# Mutating a nanobody against an anti-anti-sigma regulatory factor

The target is an anti-anti-sigma regulatory factor from Rhodospirillales.

Target sequence: MKALLSHAESVLTVSLDGCLDHTAGSSCQQLIDEIAPIRVSRVVLDLSRVPRIDSVGLGMLHLVRDTVTGIGARMTLRGAPPTVLRLLELTGSDQVFDLE

Starting nanobody, numbered sequentially rather than by an antibody scheme: QLQLVESGGGLVQAGGSMRLSCAASGTISNYWMGWHRQAPGKQRELVARIFSERTKYDDSVKGRFTISRDNTKNTVYLQMNSLKVEDTAVYYCAAHSGIVINGDFDVIDYWGQGTQVTVSS

A model of the two together, with the target as the first chain:
Amino acid sequence: MKALLSHAESVLTVSLDGCLDHTAGSSCQQLIDEIAPIRVSRVVLDLSRVPRIDSVGLGMLHLVRDTVTGIGARMTLRGAPPTVLRLLELTGSDQVFDLE
Amino acid sequence: QLQLVESGGGLVQAGGSMRLSCAASGTISNYWMGWHRQAPGKQRELVARIFSERTKYDDSVKGRFTISRDNTKNTVYLQMNSLKVEDTAVYYCAAHSGIVINGDFDVIDYWGQGTQVTVSS
Repeated sequence: MKALLSHAESVLTVSLDGCLDHTAGSSCQQLIDEIAPIRVSRVVLDLSRVPRIDSVGLGMLHLVRDTVTGIGARMTLRGAPPTVLRLLELTGSDQVFDLE
Repeated sequence: QLQLVESGGGLVQAGGSMRLSCAASGTISNYWMGWHRQAPGKQRELVARIFSERTKYDDSVKGRFTISRDNTKNTVYLQMNSLKVEDTAVYYCAAHSGIVINGDFDVIDYWGQGTQVTVSS
């Protein structure tokens, strides 16, 4: 899993590319480490290039959200593909994450 | 536009130390600031990068080089200790507004002119 972090003004955009599953663990930890020192009011997590999320990947989304909340920012999810969006709905995660 | 001006390069004996400075024309707090180097006949490569308190180093310089910054002076530093002949290169200051995790490129928005570091045996 790859991540592009782009920082402009008070917004950090994090564009994910690849599956969010067991193989994404080290990339997710690196992402969290890069977010932690950033001071923004809003983080946008773009899922448009994430074809699948499994239960481990859902846990990683919660870790990213916790990190974003810890820096005092609001996180929103953008562009989740239909299969990912359905998983969020079926798990009740659409009530936990703010969707754009 | 952000302008970057490097200083502090020169000739140093192997085992010696040198400190490079990069003065920016504006606020650097929202940029990933870094040092890159280009040895003769080689591609430019990342040496060190800093954002806030988080740093990253190329494996070849870990434990010998330290990147730091002073946001009040809009200046980034590279402290180079235990210098080797292999460290001989032009060192460039860089600023970028985006990074790629687990990818094969960085987005560089601004470069300095470079400062020569020559390490003699």

All structures and outcomes here come from computational predictions of the interface, not from measurements.

## Trial 1: W32->Y

The CDR1 mutation W32->Y comes out behind the starting design, our initial baseline, in the prediction. The binder's W32 rests against L5 and H7 on a target strand. With tyrosine, the nanobody cannot be placed reliably, so there are no new contacts to compare. The smaller ring plausibly covers this patch less well than the broad indole does, and W32 stays.

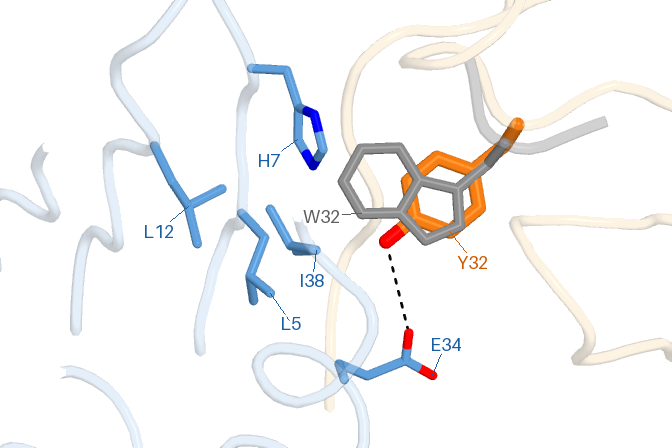
W32->Y near target L5, H7, L12, E34 and I38, with the old side chain in gray, the new one in orange and target residues in blue. In every panel, a dashed line is a polar contact in that particular model; a bond that most other predictions lack is treated as absent in the text.

## Trial 2: I101->N

In CDR3, I101->N is predicted to impair binding. The binder's I101 pairs its backbone with that of target A3 and nestles among target A3, L5, Q30, L31 and E34, where the strand meets a helix. The variant has no dependable binding pose. Asparagine is similar in size but polar, and burying its amide beside leucines probably costs hydrogen bonds to water with little in return.

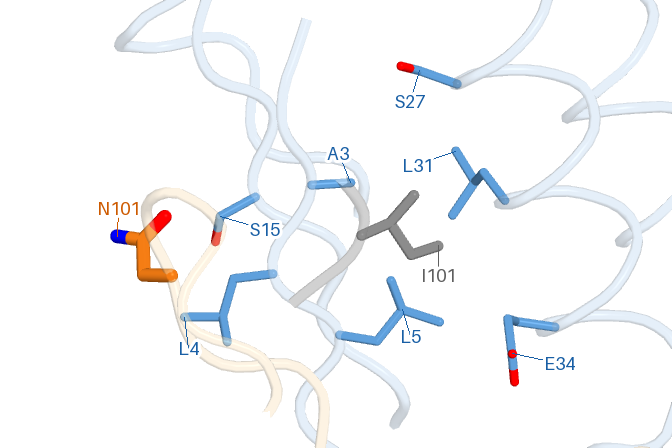
I101->N in superposed models, with target residues including A3, L5, L31 and E34.

## Trial 3: I99->P

I99->P, also in CDR3, scores below the baseline. The binder's I99 makes a main-chain hydrogen bond with the backbone of target L5 and leans on target L5 and E34. With proline, the prediction settles on no clear arrangement. Proline lacks a backbone NH and restricts the chain's shape, so it likely disrupts the way CDR3 runs alongside the target strand.

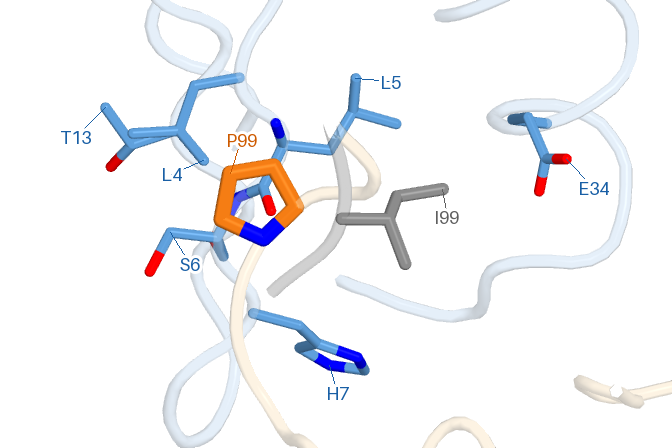
I99->P in superposed models, with target residues including L4, L5, S6 and E34.

## Trial 4: R54->N

The predicted effect of R54->N, in CDR2, is positive. The binder's R54 lies against target D33, E34 and P37, with a hydrogen bond to the D33 backbone and a salt bridge to E34. Asparagine keeps only the P37 contact, while binder K56 picks up a salt bridge to target E34.

The contacts at position 54 alone do not explain the gain. Perhaps the shorter side chain fits more easily at the end of the target helix while a neighbor supplies the charge. R54->N enters the baseline.

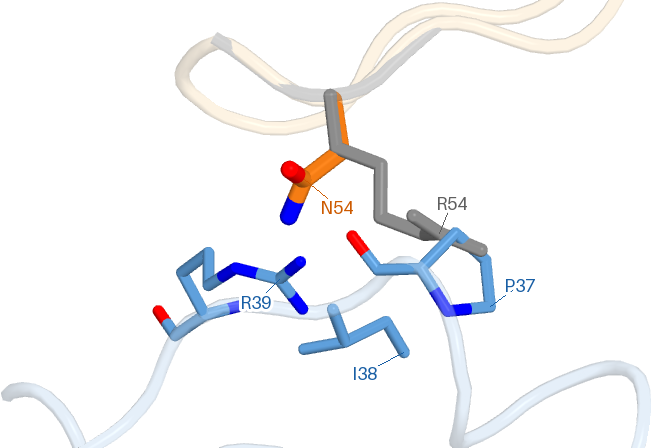
R54->N in superposed models, beside target P37, I38 and R39.

## Trial 5: I101->N

Made on the baseline that carries N54, I101->N falls far behind in the prediction. Here the binder's isoleucine touches target A3, L5, S27, Q30 and L31 and keeps its backbone bond to A3. Asparagine again leaves the complex without a trustworthy model. The change in CDR2 does not seem to ease the need for a nonpolar anchor in CDR3.

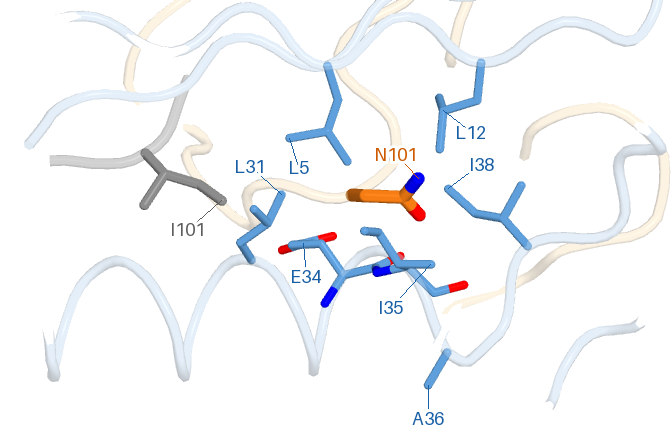
I101->N in superposed models, with target residues including L5, L12, L31 and E34.

## Trial 6: S52->Y and D104->S

Together, S52->Y in CDR2 and D104->S in CDR3 are predicted to improve binding. Neither original residue has a consistent partner on the target. The binder's new Y52 lies along the target loop of P37, I38 and R39 and hydrogen-bonds to the R39 backbone, while the backbone of binder S104 bonds to target K2. Elsewhere, binder K56 loses its salt bridge to target E34, and binder I101 stops packing against target A3.

Tyrosine suits such a loop because it offers both a flat surface and a polar group. Serine removes a negative charge and may let CDR3 settle differently. Neither mutation is tested alone, so the credit cannot be divided, and both are carried forward.

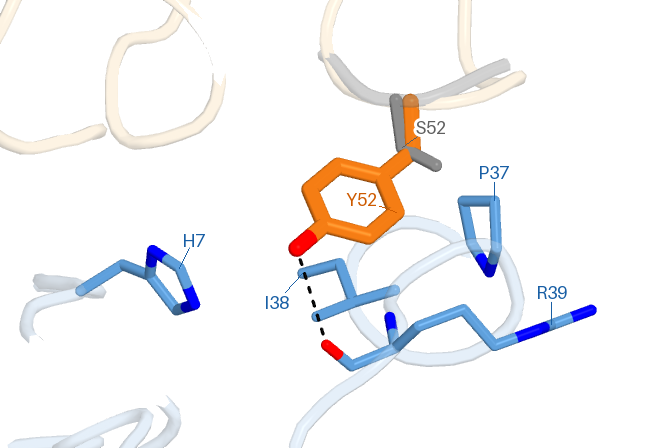
S52->Y in superposed models, with target H7, P37, I38 and R39.

## Trial 7: N30->D

N30->D, in CDR1, scores below the updated baseline. The binder's N30 sits against target H7 and hydrogen-bonds to it. Aspartate keeps the packing, but its hydrogen bond to H7 comes from the backbone. The two side chains have nearly the same shape, which points to chemistry: aspartate lacks the amide's hydrogen-bond donor and brings a negative charge into the neighborhood of target E9. Either could account for the loss, and N30 is retained.

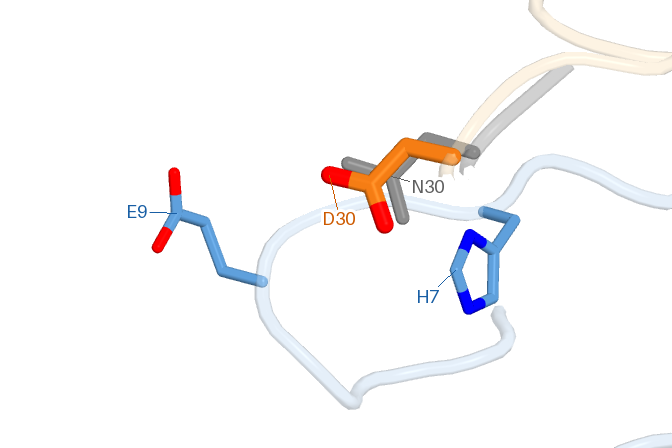
N30->D beside target H7 and E9.

## Trial 8: V100->F

The CDR3 mutation V100->F has a negative predicted effect. The binder's V100 only grazes target A3 and L4, whereas phenylalanine packs against L4. An aromatic ring on a leucine is ordinarily a reasonable match, so the contacts leave this result unexplained. That local gain may be too small to pay for accommodating the ring. The baseline is unchanged.

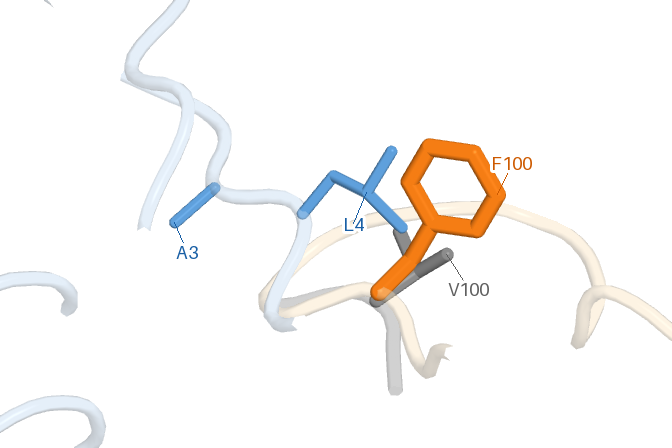
V100->F next to target A3 and L4.

## Trial 9: G98->V and N102->Y

Combining G98->V and N102->Y in CDR3 puts the design far behind in the prediction. The binder's G98 brushes target L4, L5 and S6, and its N102 hydrogen-bonds to target S27 and the backbone of target M1. No reliable pose emerges for the double mutant.

Valine may crowd the strand or disallow a backbone shape open to glycine, and tyrosine may be too bulky to reproduce asparagine's polar contacts. Either mutation or both could be responsible, and neither is kept.

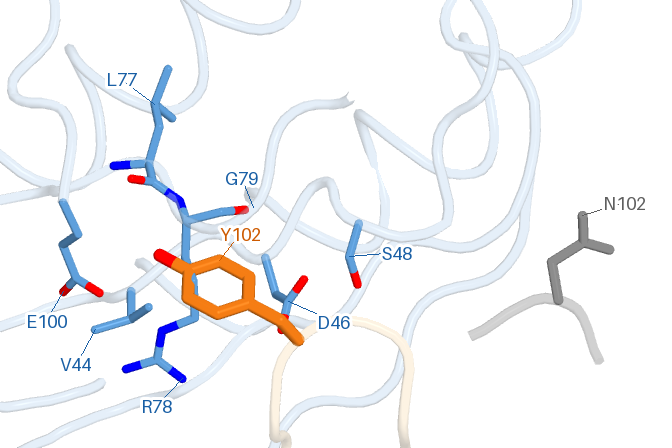
N102->Y in superposed models, with target residues including V44, D46, L77 and R78.

## Trial 10: S29->G

S29->G, in CDR1, comes out about level with the baseline in the prediction. The binder's S29 has only a glancing contact with target H7, and glycine has no persistent contact at all. This serine appears to contribute little to the interface. With no clear advantage to the mutation, S29 stays.

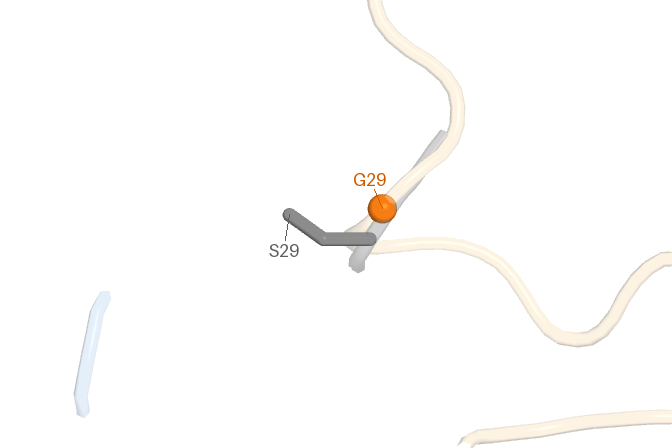
S29->G, with no target residue close enough to be drawn.

## Trial 11: S97->Y

S97->Y, in CDR3, is predicted to impair binding. In the current baseline, binder S97 lightly touches target L5, S6 and H7. Tyrosine makes a hydrogen bond to the H7 backbone, and binder N54 gains packing against target E34, but binder W32 loses its contact with target S6. One reading is that the large ring disturbs the fit of W32 by more than the new bond is worth. The mutation is dropped.

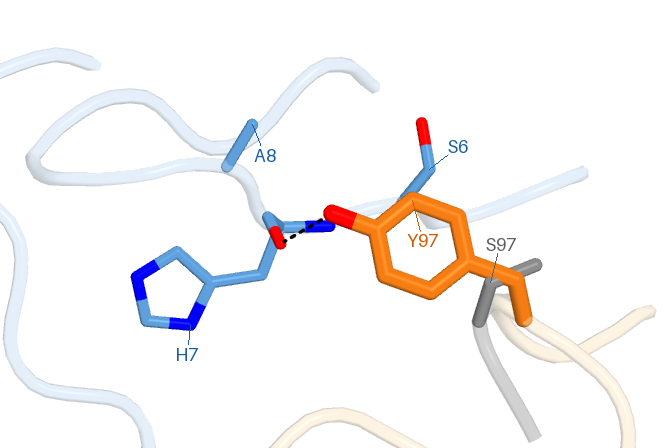
S97->Y alongside target S6, H7 and A8.

## Trial 12: V100->W

With V100->W in CDR3, the design comes out ahead in the prediction. Where the binder's valine merely skims target A3 and L4, tryptophan spreads across K2, A3 and L4. Contacts around target E34 also rearrange: binder N54 trades its earlier hydrogen bond to E34 for one to that residue's backbone and packs against it, while binder R49 loses its salt bridge to E34.

Aromatic character alone cannot be the reason, since phenylalanine scores below valine in trial 8. The larger indole probably benefits from its reach, covering a stretch of strand where phenylalanine engages only target L4. W100 joins the baseline.

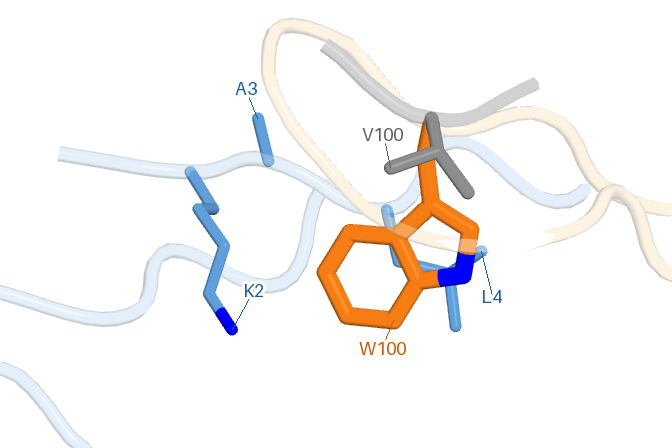
V100->W with target K2, A3 and L4.

## Trial 13: W32->S and G98->I

The pair W32->S in CDR1 and G98->I in CDR3 scores far below the baseline. By now binder W32 contacts target L5, S6, H7 and L12 and hydrogen-bonds to target E34, while binder G98 just meets target L4, L5 and S6. The variant's position on the target is too uncertain to read contacts from.

Serine removes a broad packing surface, and isoleucine adds bulk where the chains run close together. The loss is consistent with trials 1 and 9, but it cannot be assigned to one mutation. Both are discarded.

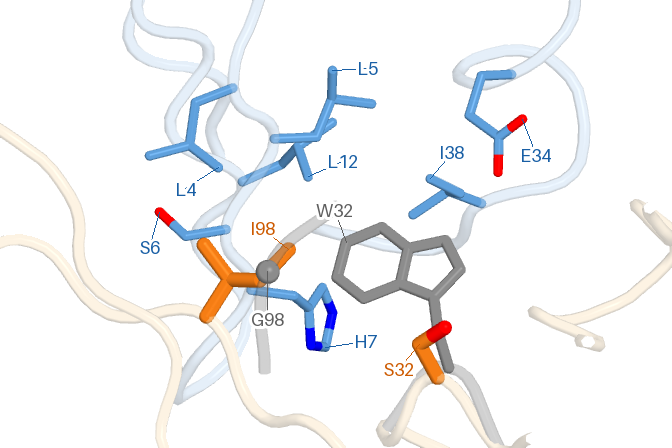
G98->I and W32->S in superposed models, with target residues including L5, S6, H7, L12 and E34.

## Trial 14: N30->Y

For N30->Y in CDR1, the predicted effect is strongly negative. In this baseline, binder N30 rests on target H7 and bonds to it through its own backbone. Tyrosine still touches H7 and extends to target E9, but the hydrogen bond is gone. The ring may push CDR1 out of position, though these contacts hardly explain so large a loss. Taken with trial 7, the result suggests a preference for a compact, neutral side chain, and N30 stays.

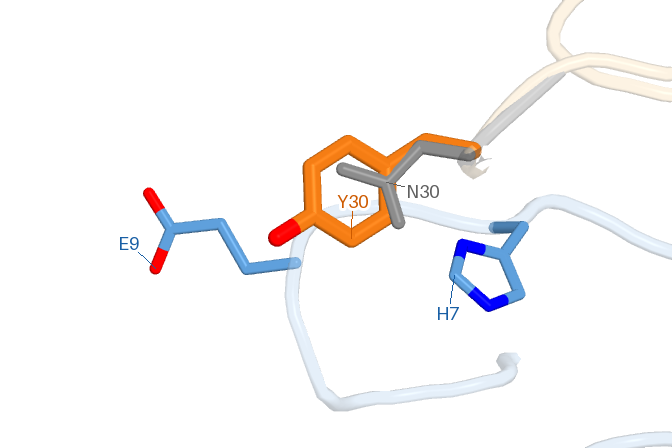
N30->Y beside target H7 and E9.

## Trial 15: I101->N

On the baseline that includes W100, I101->N is predicted to impair binding severely. The binder's I101 still pairs with the backbone of target A3 and sits among target L5, S27, Q30 and L31. Once more, asparagine yields no convincing pose. The added packing next door apparently cannot stand in for a hydrophobic side chain between the target's strand and helix.

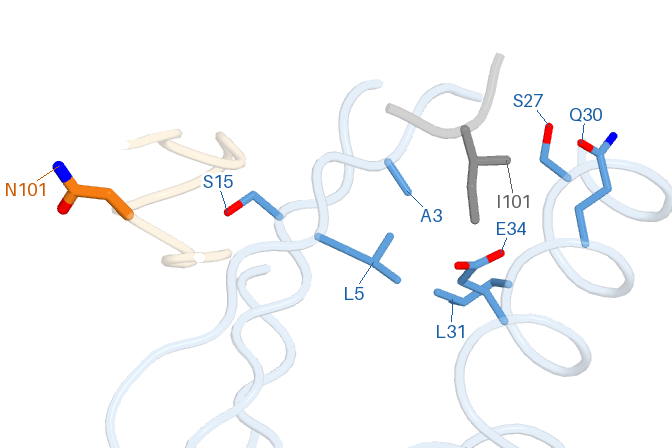
I101->N in superposed models, with target residues including A3, L5, S27, Q30 and L31.

## Trial 16: N54->D

N54->D, in CDR2, scores far below the baseline. The binder's N54 hydrogen-bonds to the backbones of target D33 and E34 and lies against target E34 and P37. Aspartate retains the P37 contact, loses those bonds and puts its negative charge close to E34.

A carboxylate cannot donate hydrogen bonds to backbone carbonyls as an amide can, and charge repulsion probably adds to the cost. Binder R49 and K56 gain salt bridges to target E34, and binder Y52 gains a hydrogen bond to target H7, yet these do not make up the difference. N54 is kept.

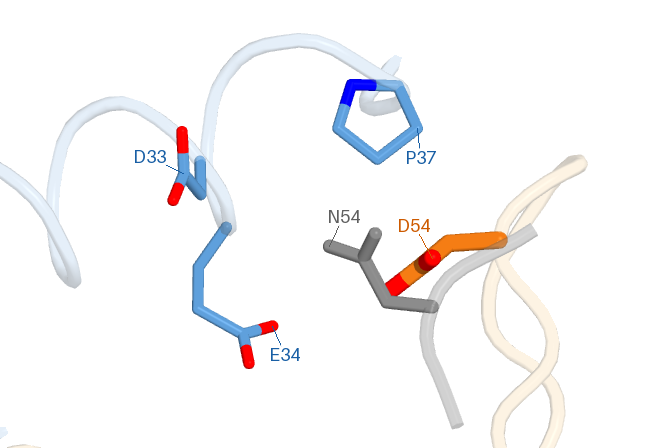
N54->D with target D33, E34 and P37.

## The resulting design: S52->Y, R54->N, V100->W and D104->S

The best design overall is the baseline set in trial 12. It comes out far ahead of the starting nanobody in the prediction, and its interface is modelled with moderate confidence.

Final sequence: QLQLVESGGGLVQAGGSMRLSCAASGTISNYWMGWHRQAPGKQRELVARIFYENTKYDDSVKGRFTISRDNTKNTVYLQMNSLKVEDTAVYYCAAHSGIWINGSFDVIDYWGQGTQVTVSS

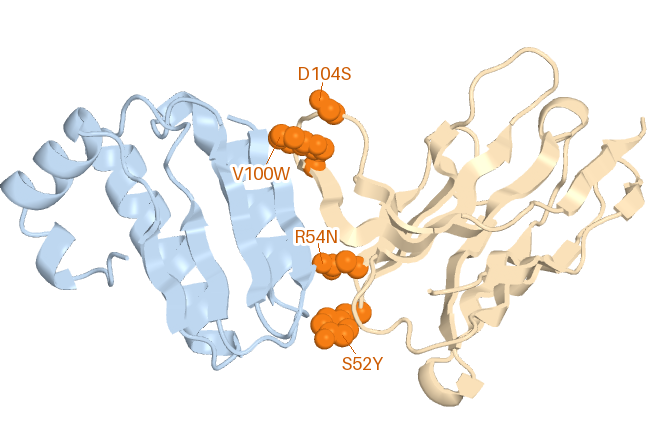
The whole final complex, with the target in pale blue, the binder in pale orange and the side chains that differ from the start as orange spheres.

## What this target wants from a binder

The predictions favor a CDR3 that runs along the target's first strand, with binder I99 and I101 pairing backbone to backbone with target L5 and A3. Position 99 appears to need a residue compatible with that pairing, and position 101 a hydrophobic side chain to lodge against target L5 and L31. Between them, tryptophan at binder position 100 covers target K2 to L4.

In CDR1, the models prefer the broad indole of W32 against target L5 to H7 and L12, and the small neutral amide of N30 beside target H7. In CDR2, they favor N54, an uncharged hydrogen-bond donor, over either arginine or aspartate near target D33 and E34. The binder's aromatic F51 and Y52 cover the area around target I38, although F51 is never varied and Y52 is tested only together with S104.

The predictions disfavor, on the binder, proline at 99, asparagine at 101, phenylalanine at 100, tyrosine at 30, 32 or 97, and aspartate at 30 or 54, both of which lie near target glutamates. Keeping binder G98 and N102 also looks prudent, though that evidence comes only from paired mutations. An added contact or salt bridge is not enough by itself: the favored design extends its coverage of the target while preserving the strand pairing and the hydrophobic anchors.